# Editing a nanobody against a bacterial cytotoxin

Target, a bacterial cytotoxin: MKIVRTDAFKKDFEKLPKTIQEKFEKKIILFISNIKHPSLRVKKMKGHKNRWEASIDMFYRFTFEIHQDFYLFRRIGPHDDVLKRL

Starting nanobody, numbered sequentially along the chain: QVQLVESGGGLVQAGGSLKVSCAASGRPLSIFFMAWFRQAPGKEREFVSGINSNGNSDYADSVKGRFTISRDNTKNTVSLQMDSLKPEDTAVYYCAALGLIRGGGGGDVWQLYWGQGTQVTVSS

Predicted structure:
């Protein structure tokens, strides 16, 4: 299973604190290994066809789509910002 | 393509030390986030330690102060020195490499590579 990033995700990621970027690297390995890992807190976003969120830590999230052969990572950042920008 | 081969696993008594290594071929390790994961029987694979492309390292709370990750870009290896081993450290230890690979047309893809694992057994 591959991971594709949107241009928005790339820009969001570059703005993150370095410590959050490093936490994300650990989370992405867990995500690919087991998307159901409890620490990821994966949730389907209500009211959206194919939008999911996962946790980096208590304050930072990322959103994605699930496709047959890949995940599409859309946004990453503070929880409130990610929910507004989908 | 990247191939990862772990070595150095074995049986050791509690309180002892062991060093596991991961050799990579295909691409330089310096461009990857390199990590060690472990999996005990009946449990999920868990993060142990990682070292990013800048050389900054991180550790799971359960191993801090006992384990040391290092990378040798000349030998294209990453190693995990494990000291003060406990029976709860018994697991298969997996090397992982995460990097951004261009997918053509300017699109980048996160690619994850795993080794086959090396068994570490800590007896009391």

All structures and effects on binding described here came from a structure prediction model, and none was measured in a laboratory.

## The CDR loops against the target's helix and strand

F33->Y + N54->Y, in CDR1 and CDR2, was predicted to be neutral relative to the starting design, which served as the first parent. Binder F33 had rested against E25 and I29 on a target helix, and the tyrosine lay against target K26 and I29, so an aromatic ring still covered much the same patch. Binder N54 had only grazed target K18, and the larger Y54 found no lasting partner. Neither edit was kept.

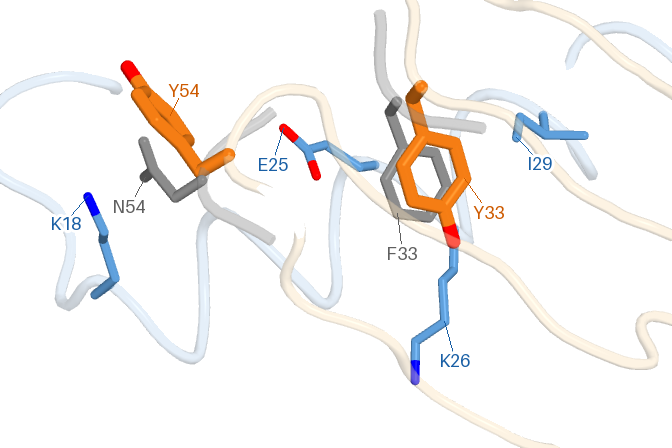
F33->Y + N54->Y, with old side chains in gray, new ones in orange, and target K18, E25, K26 and I29 in blue. Dashes in these pictures mark polar contacts in a single prediction; the description keeps to bonds found in a majority of the models.

The CDR3 mutant L98->I + L100->V was computed to be unfavorable. In the parent, L98 sat against target I28 and I29, and L100 lay along R5 on a target strand. The mutant could not be placed reliably on the target, so there were no new contacts to explain the result. Both edits moved side-chain branching closer to the backbone, which may have altered the fit of the loop, but their effects could not be separated. The parent was retained.

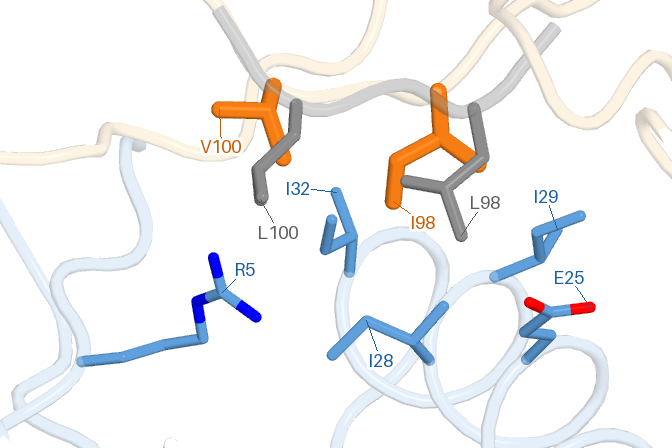
L98->I + L100->V with target R5, E25, I28, I29 and I32.

With F33->Y + L98->V, predicted affinity was about the same, and the parent stayed in place. Binder Y33 touched target E25, K26 and I29, while V98 still reached target I28 and I29 despite being a carbon smaller than leucine. At least in this pairing, position 98 tolerated a hydrophobic residue branched near the backbone.

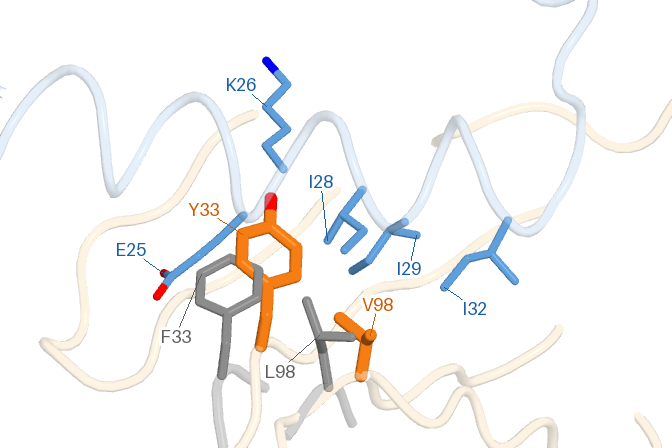
F33->Y + L98->V beside target E25, K26, I28, I29 and I32.

G106->L, in the glycine run of CDR3, was favored by the calculation. The glycine had made no persistent contact, whereas the leucine settled against V4 on the target strand. The gain plausibly came from this added hydrophobic contact, and replacing a glycine may also have made the loop less floppy. This mutant became the parent.

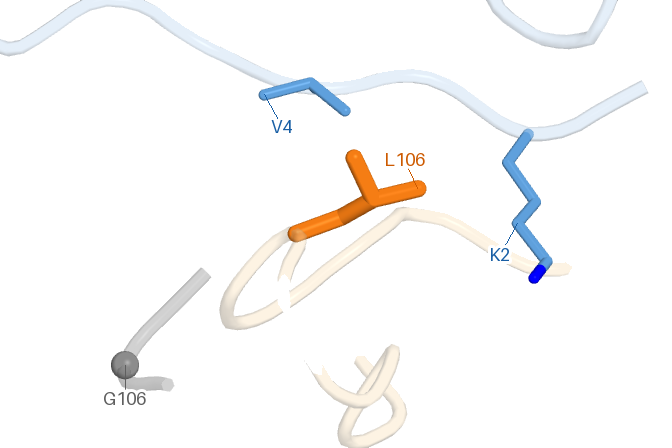
G106->L near target K2 and V4, with the old binder laid onto the new pose.

Predicted affinity was lower for N52->D + L100->M, in CDR2 and CDR3. Binder N52 had lain at the fringe of target E22 and E25, and L100 against target R5. The mutant had no dependable pose. An aspartate beside two glutamates could have been repelled, although the flexible methionine may also have contributed. Both edits were dropped.

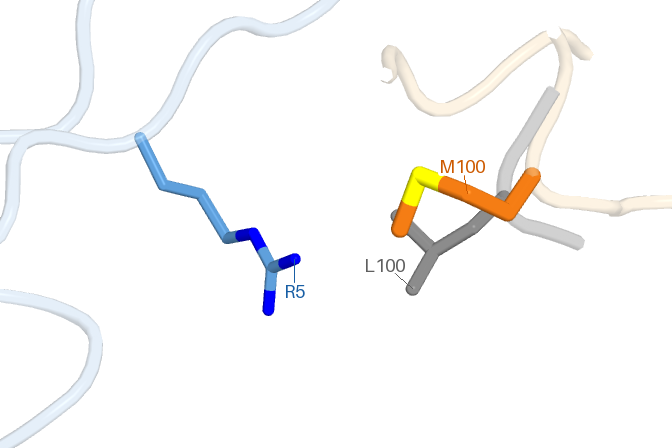
The L100->M edit beside target R5.

F33->N, in CDR1, was predicted to be deleterious and was not kept. In the parent, the phenyl ring spread across target E25, K26 and I29, and with asparagine the model no longer settled on a binding arrangement. Glutamate and lysine have nonpolar stems beneath their charged tips, and a small polar amide probably could not cover those stems and the neighboring isoleucine as a ring did.

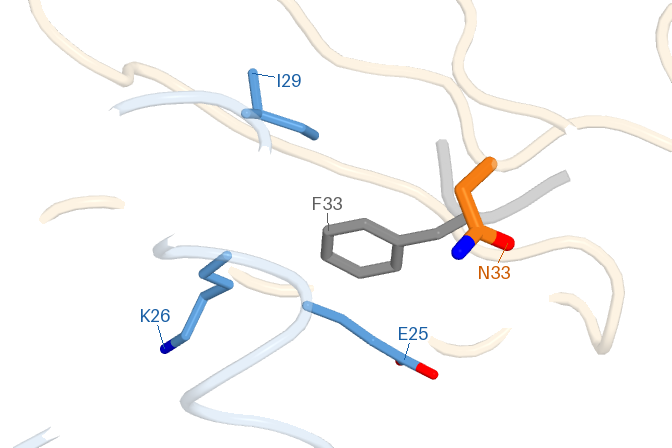
F33->N with target E25, K26 and I29.

The calculation disfavored W110->D, in CDR3. Binder W110 had formed a backbone-to-backbone hydrogen bond with target I3, while nestling among target I3, R5, F9, F24 and F73. No trustworthy pose emerged for the mutant. Although an arginine lay nearby, this site was mostly hydrophobic, and a short carboxylate would likely have left it unfilled while being costly to strip of water. The parent was unchanged.

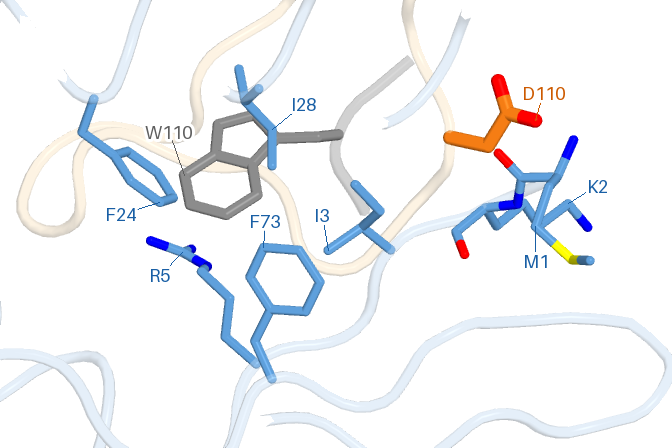
W110->D, laid onto the earlier design's pose, with target residues including I3, R5, F24, I28 and F73.

## The surfaces around target E22 and I3

N56->W + W110->Y, in CDR2 and CDR3, was computed to be favorable. Binder N56 had only brushed target E22, and the tryptophan made fuller contact with it. Binder Y110 preserved the backbone hydrogen bond to target I3 and the packing against I3, R5 and F24, without the tryptophan's contacts to F9 and F73. Elsewhere, binder N52 gained a hydrogen bond to target E22, and binder L98 reached target E25. Closer packing on the helix may have outweighed the smaller ring at 110, but neither edit was tested alone. Both were carried forward.

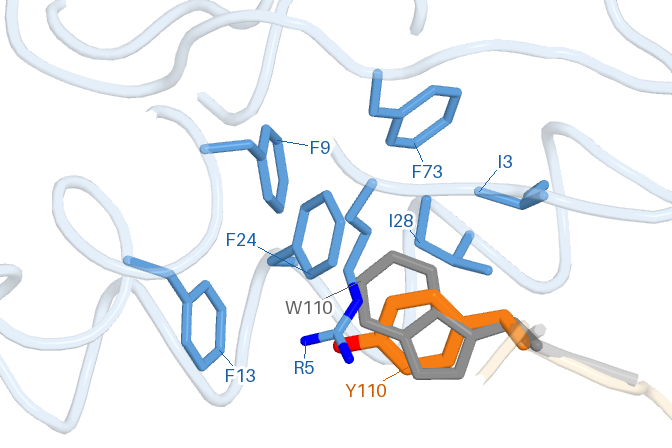
The W110->Y edit among target I3, R5, F9, F13, F24, I28 and F73.

For F33->Y + L100->V, predicted affinity was higher. Binder Y33 kept the ring's contacts with target E25, K26 and I29, and added both packing and a hydrogen bond at target E22. Binder V100 lay against target R5 as leucine had. In CDR2, N54 and W56 now touched target K18, and N54 hydrogen-bonded to target Q21. In exchange, binder N52 lost its bond to target E22, and binder V109 left target I3.

Each edit had already appeared in a mutant that brought no gain, so their value seemed to depend on the surrounding residues. The earlier tyrosines at 33, for instance, had not bonded to target E22. The double mutant became the parent.

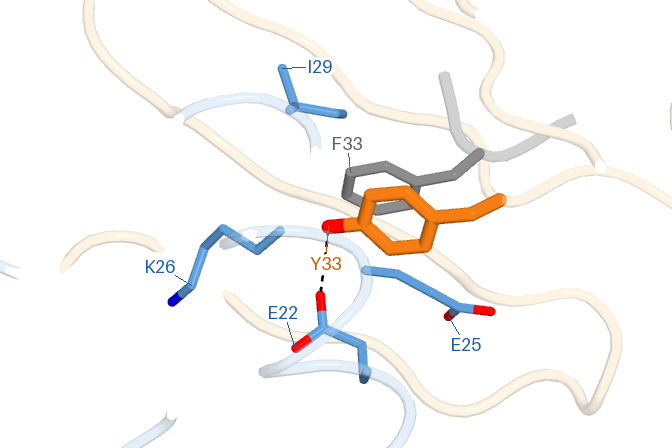
The F33->Y edit against target E22, E25, K26 and I29.

L106->F + Y110->F, both in CDR3, was predicted to be strongly deleterious. Binder L106 had touched target F70 in this parent, and F106 lay on target V4 instead. Binder F110 still contacted target I3, R5 and F24, but the backbone hydrogen bond to I3 was gone. Binder V109 picked up target V4, while on the helix Y33 lost its hold on target E22 and N54 its bond to target Q21. The missing hydroxyl had not itself formed the backbone bond, so these losses suggested a broader shift in how the nanobody sat. The mutant was discarded.

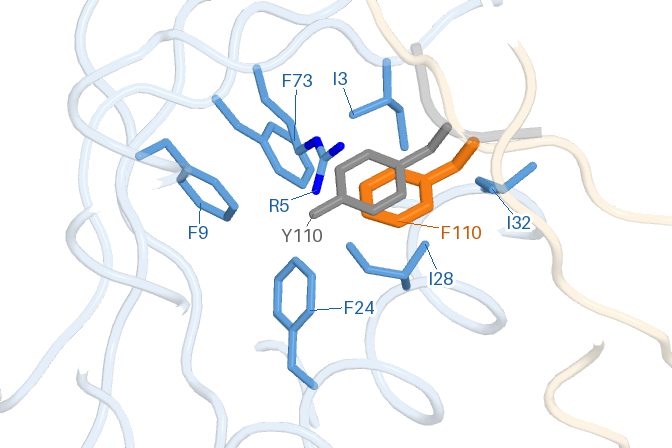
The Y110->F edit with target I3, R5, F9, F24, I28, I32 and F73.

Y33->R + W56->R, in CDR1 and CDR2, was heavily disfavored by the calculation. Each arginine formed a salt bridge, binder R33 with target E25 and binder R56 with target E22. However, position 33 gave up target E22, K26 and I29, and position 56 gave up target K18 and T19. Binder N54 also lost target K18 and Q21, though framework F37 gained target L30. Salt bridges near a protein surface compete with water, and here they apparently did not repay the loss of aromatic packing. The parent was retained.

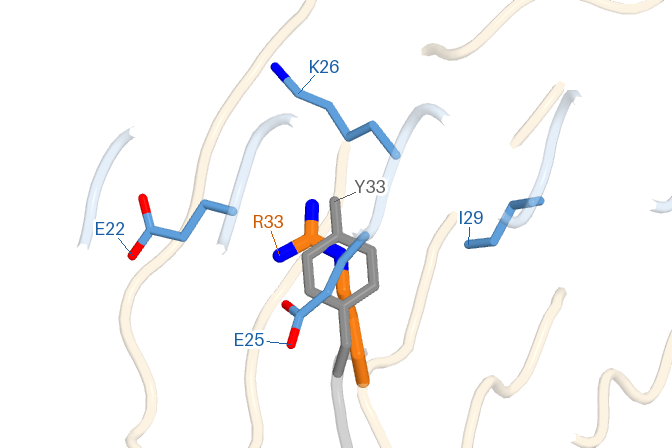
The Y33->R edit facing target E22, E25, K26 and I29.

Predicted affinity was much lower with Y33->R + N52->S. Of the tyrosine's partners, binder R33 kept only target E25, this time without a salt bridge. Binder S52 hydrogen-bonded to target E22, which N52 had merely skimmed, but CDR2 lost its contacts from N54 and W56 to target K18 and from N54 to target Q21. Two large losses now shared arginine at 33, which cast suspicion on that edit without isolating it. Neither edit was kept.

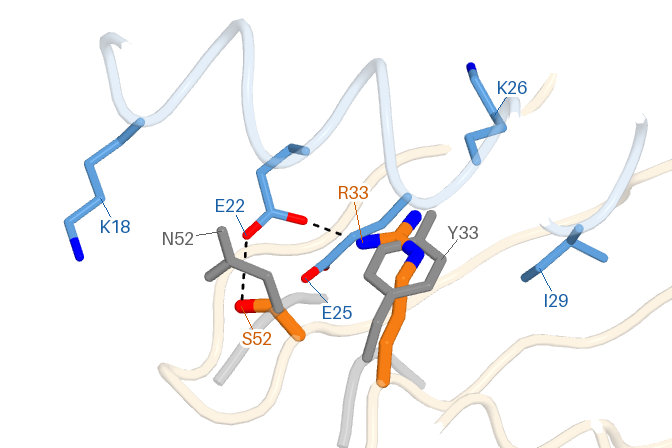
Y33->R + N52->S with target K18, E22, E25, K26 and I29.

The CDR3 pair V100->E + Y110->I was computed to be unfavorable. Binder E100 replaced the valine's packing on target R5 with a salt bridge. Binder I110 held the backbone hydrogen bond to target I3 and still touched I3 and R5, but it no longer reached target F24. Binder Y33 also lost target E22 and K26. Isoleucine may have been too short for the hydrophobic site, and a new charge pair again seemed unable to offset lost packing. The parent stood.

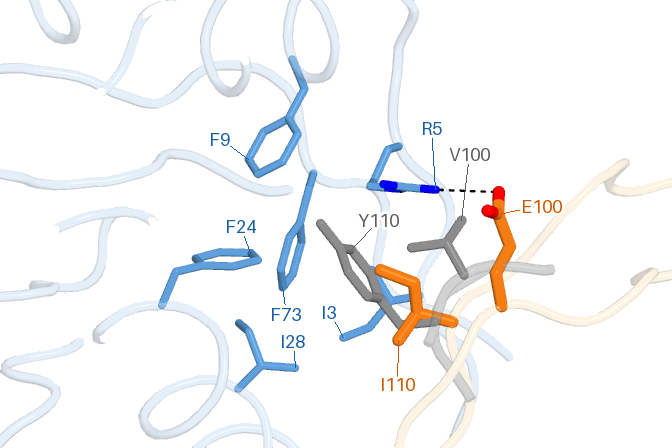
V100->E + Y110->I with target I3, R5, F9, F24, I28 and F73.

## The rim of the interface

I31->T + D58->S, in CDR1 and CDR2, was predicted to be beneficial. Binder position 31 had no stable contact with the target as either residue. Binder D58 had formed a salt bridge with target K26, but it also sat close to the like-charged target E22. Serine gave up the bridge and hydrogen-bonded to E22. Turning a repulsion into a hydrogen bond was a plausible source of the gain, although an indirect effect of T31 could not be excluded. Both edits entered the parent.

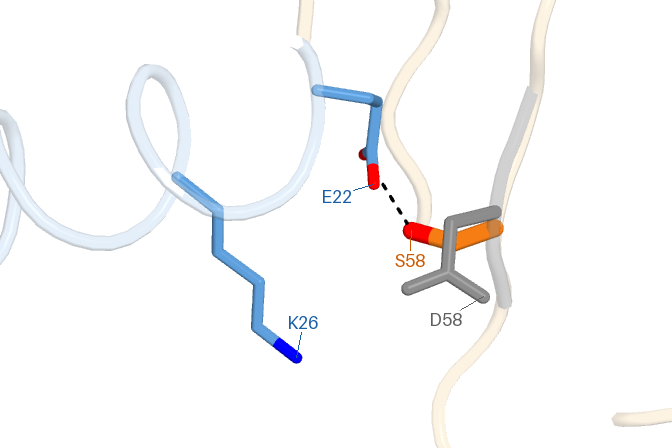
The D58->S edit near target E22 and K26.

L106->F alone was predicted to be neutral, and leucine was kept. Both side chains rested on target V4, so the larger ring seemed to offer nothing extra. This pointed to Y110->F, or to the combination, as the cause of the large loss with L106->F + Y110->F, though the parent had changed in between.

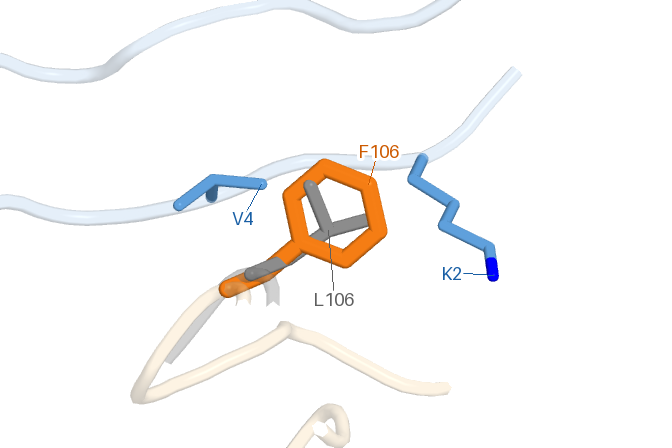
L106->F next to target K2 and V4.

G105->Y, in the CDR3 glycine run, left predicted affinity essentially unchanged. Neither glycine nor tyrosine engaged the target consistently, although neighboring binder L106 gained a contact with target F70. A large side chain apparently added little where it had no surface to lie against. The edit was not carried forward.

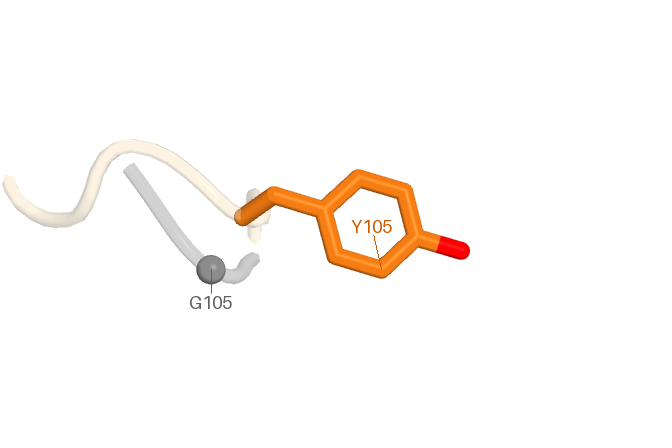
G105->Y, with no target residue close enough to be drawn.

The CDR2 mutant N52->Y + W56->E was computed to be highly unfavorable. Binder N52 had touched target E22, and Y52 hydrogen-bonded to that residue's backbone while lying against both E22 and E25. Binder E56 lost the tryptophan's contact with target T19 and brought a negative charge close to target E22. Binder Y33 lost target E22 and K26, while Y110 gained target I28. Repulsion at 56, displacement of Y33 by the new ring at 52, or both could have accounted for the result. The parent was retained.

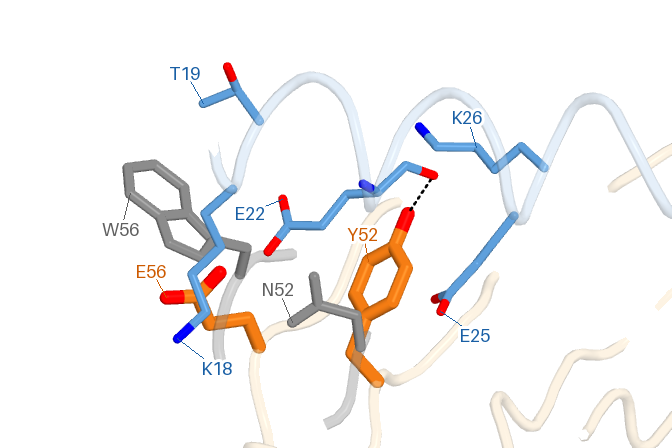
N52->Y + W56->E with target K18, T19, E22, E25 and K26.

## The whole interface

The best design overall: QVQLVESGGGLVQAGGSLKVSCAASGRPLSTFYMAWFRQAPGKEREFVSGINSNGWSSYADSVKGRFTISRDNTKNTVSLQMDSLKPEDTAVYYCAALGVIRGGGLGDVYQLYWGQGTQVTVSS

It carried I31->T + F33->Y + N56->W + D58->S + L100->V + G106->L + W110->Y. Its predicted affinity was far higher than that of the starting nanobody, and its interface was modelled with confidence.

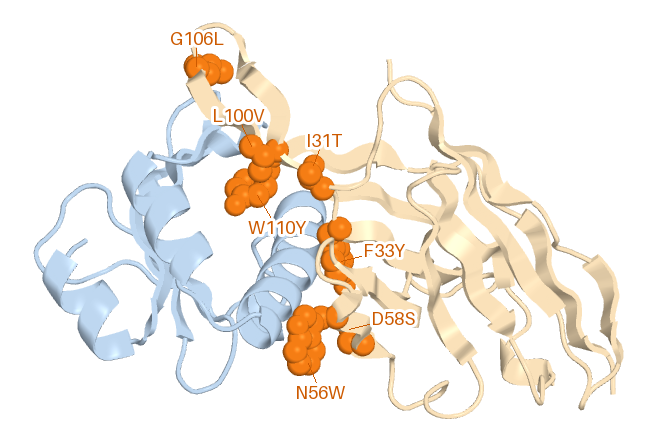
The whole final complex, with the target in pale blue, the binder in pale orange, and side chains that differ from the start as orange spheres.

On the target helix, the predictions favored broad packing by uncharged side chains. Binder position 33 was best served by an aromatic ring across target E25, K26 and I29, with tyrosine also able to hydrogen-bond to E22. The hydrophobic binder residues F37, L98, L112 and W114 surrounded target I29, and framework F47 lay against target K26, though of these only L98 was varied. Around target K18, T19 and E22, the preferred CDR2 combined tryptophan at 56 with small, neutral polar residues at 52, 54 and 58.

Along the target strand, the favored design paired backbones, binder D108 with target R5 and binder Y110 with target I3, and the unedited D108 also formed a salt bridge with R5. Position 110 did best with a large aromatic side chain reaching target F24, either tyrosine or the original tryptophan. Position 106 benefited from a hydrophobic residue against target V4, with leucine and phenylalanine about equal, and position 100 carried leucine or valine along target R5.

The predictions argued against asparagine at binder position 33 and aspartate at 110. With less certainty, because the edits came in pairs, they also disfavored arginine at 33 or 56, acidic residues near target E22, a bulky ring at 52, glutamate or methionine at 100, and phenylalanine or isoleucine at 110. Every mutant that gained a salt bridge while giving up aromatic packing had lower predicted affinity.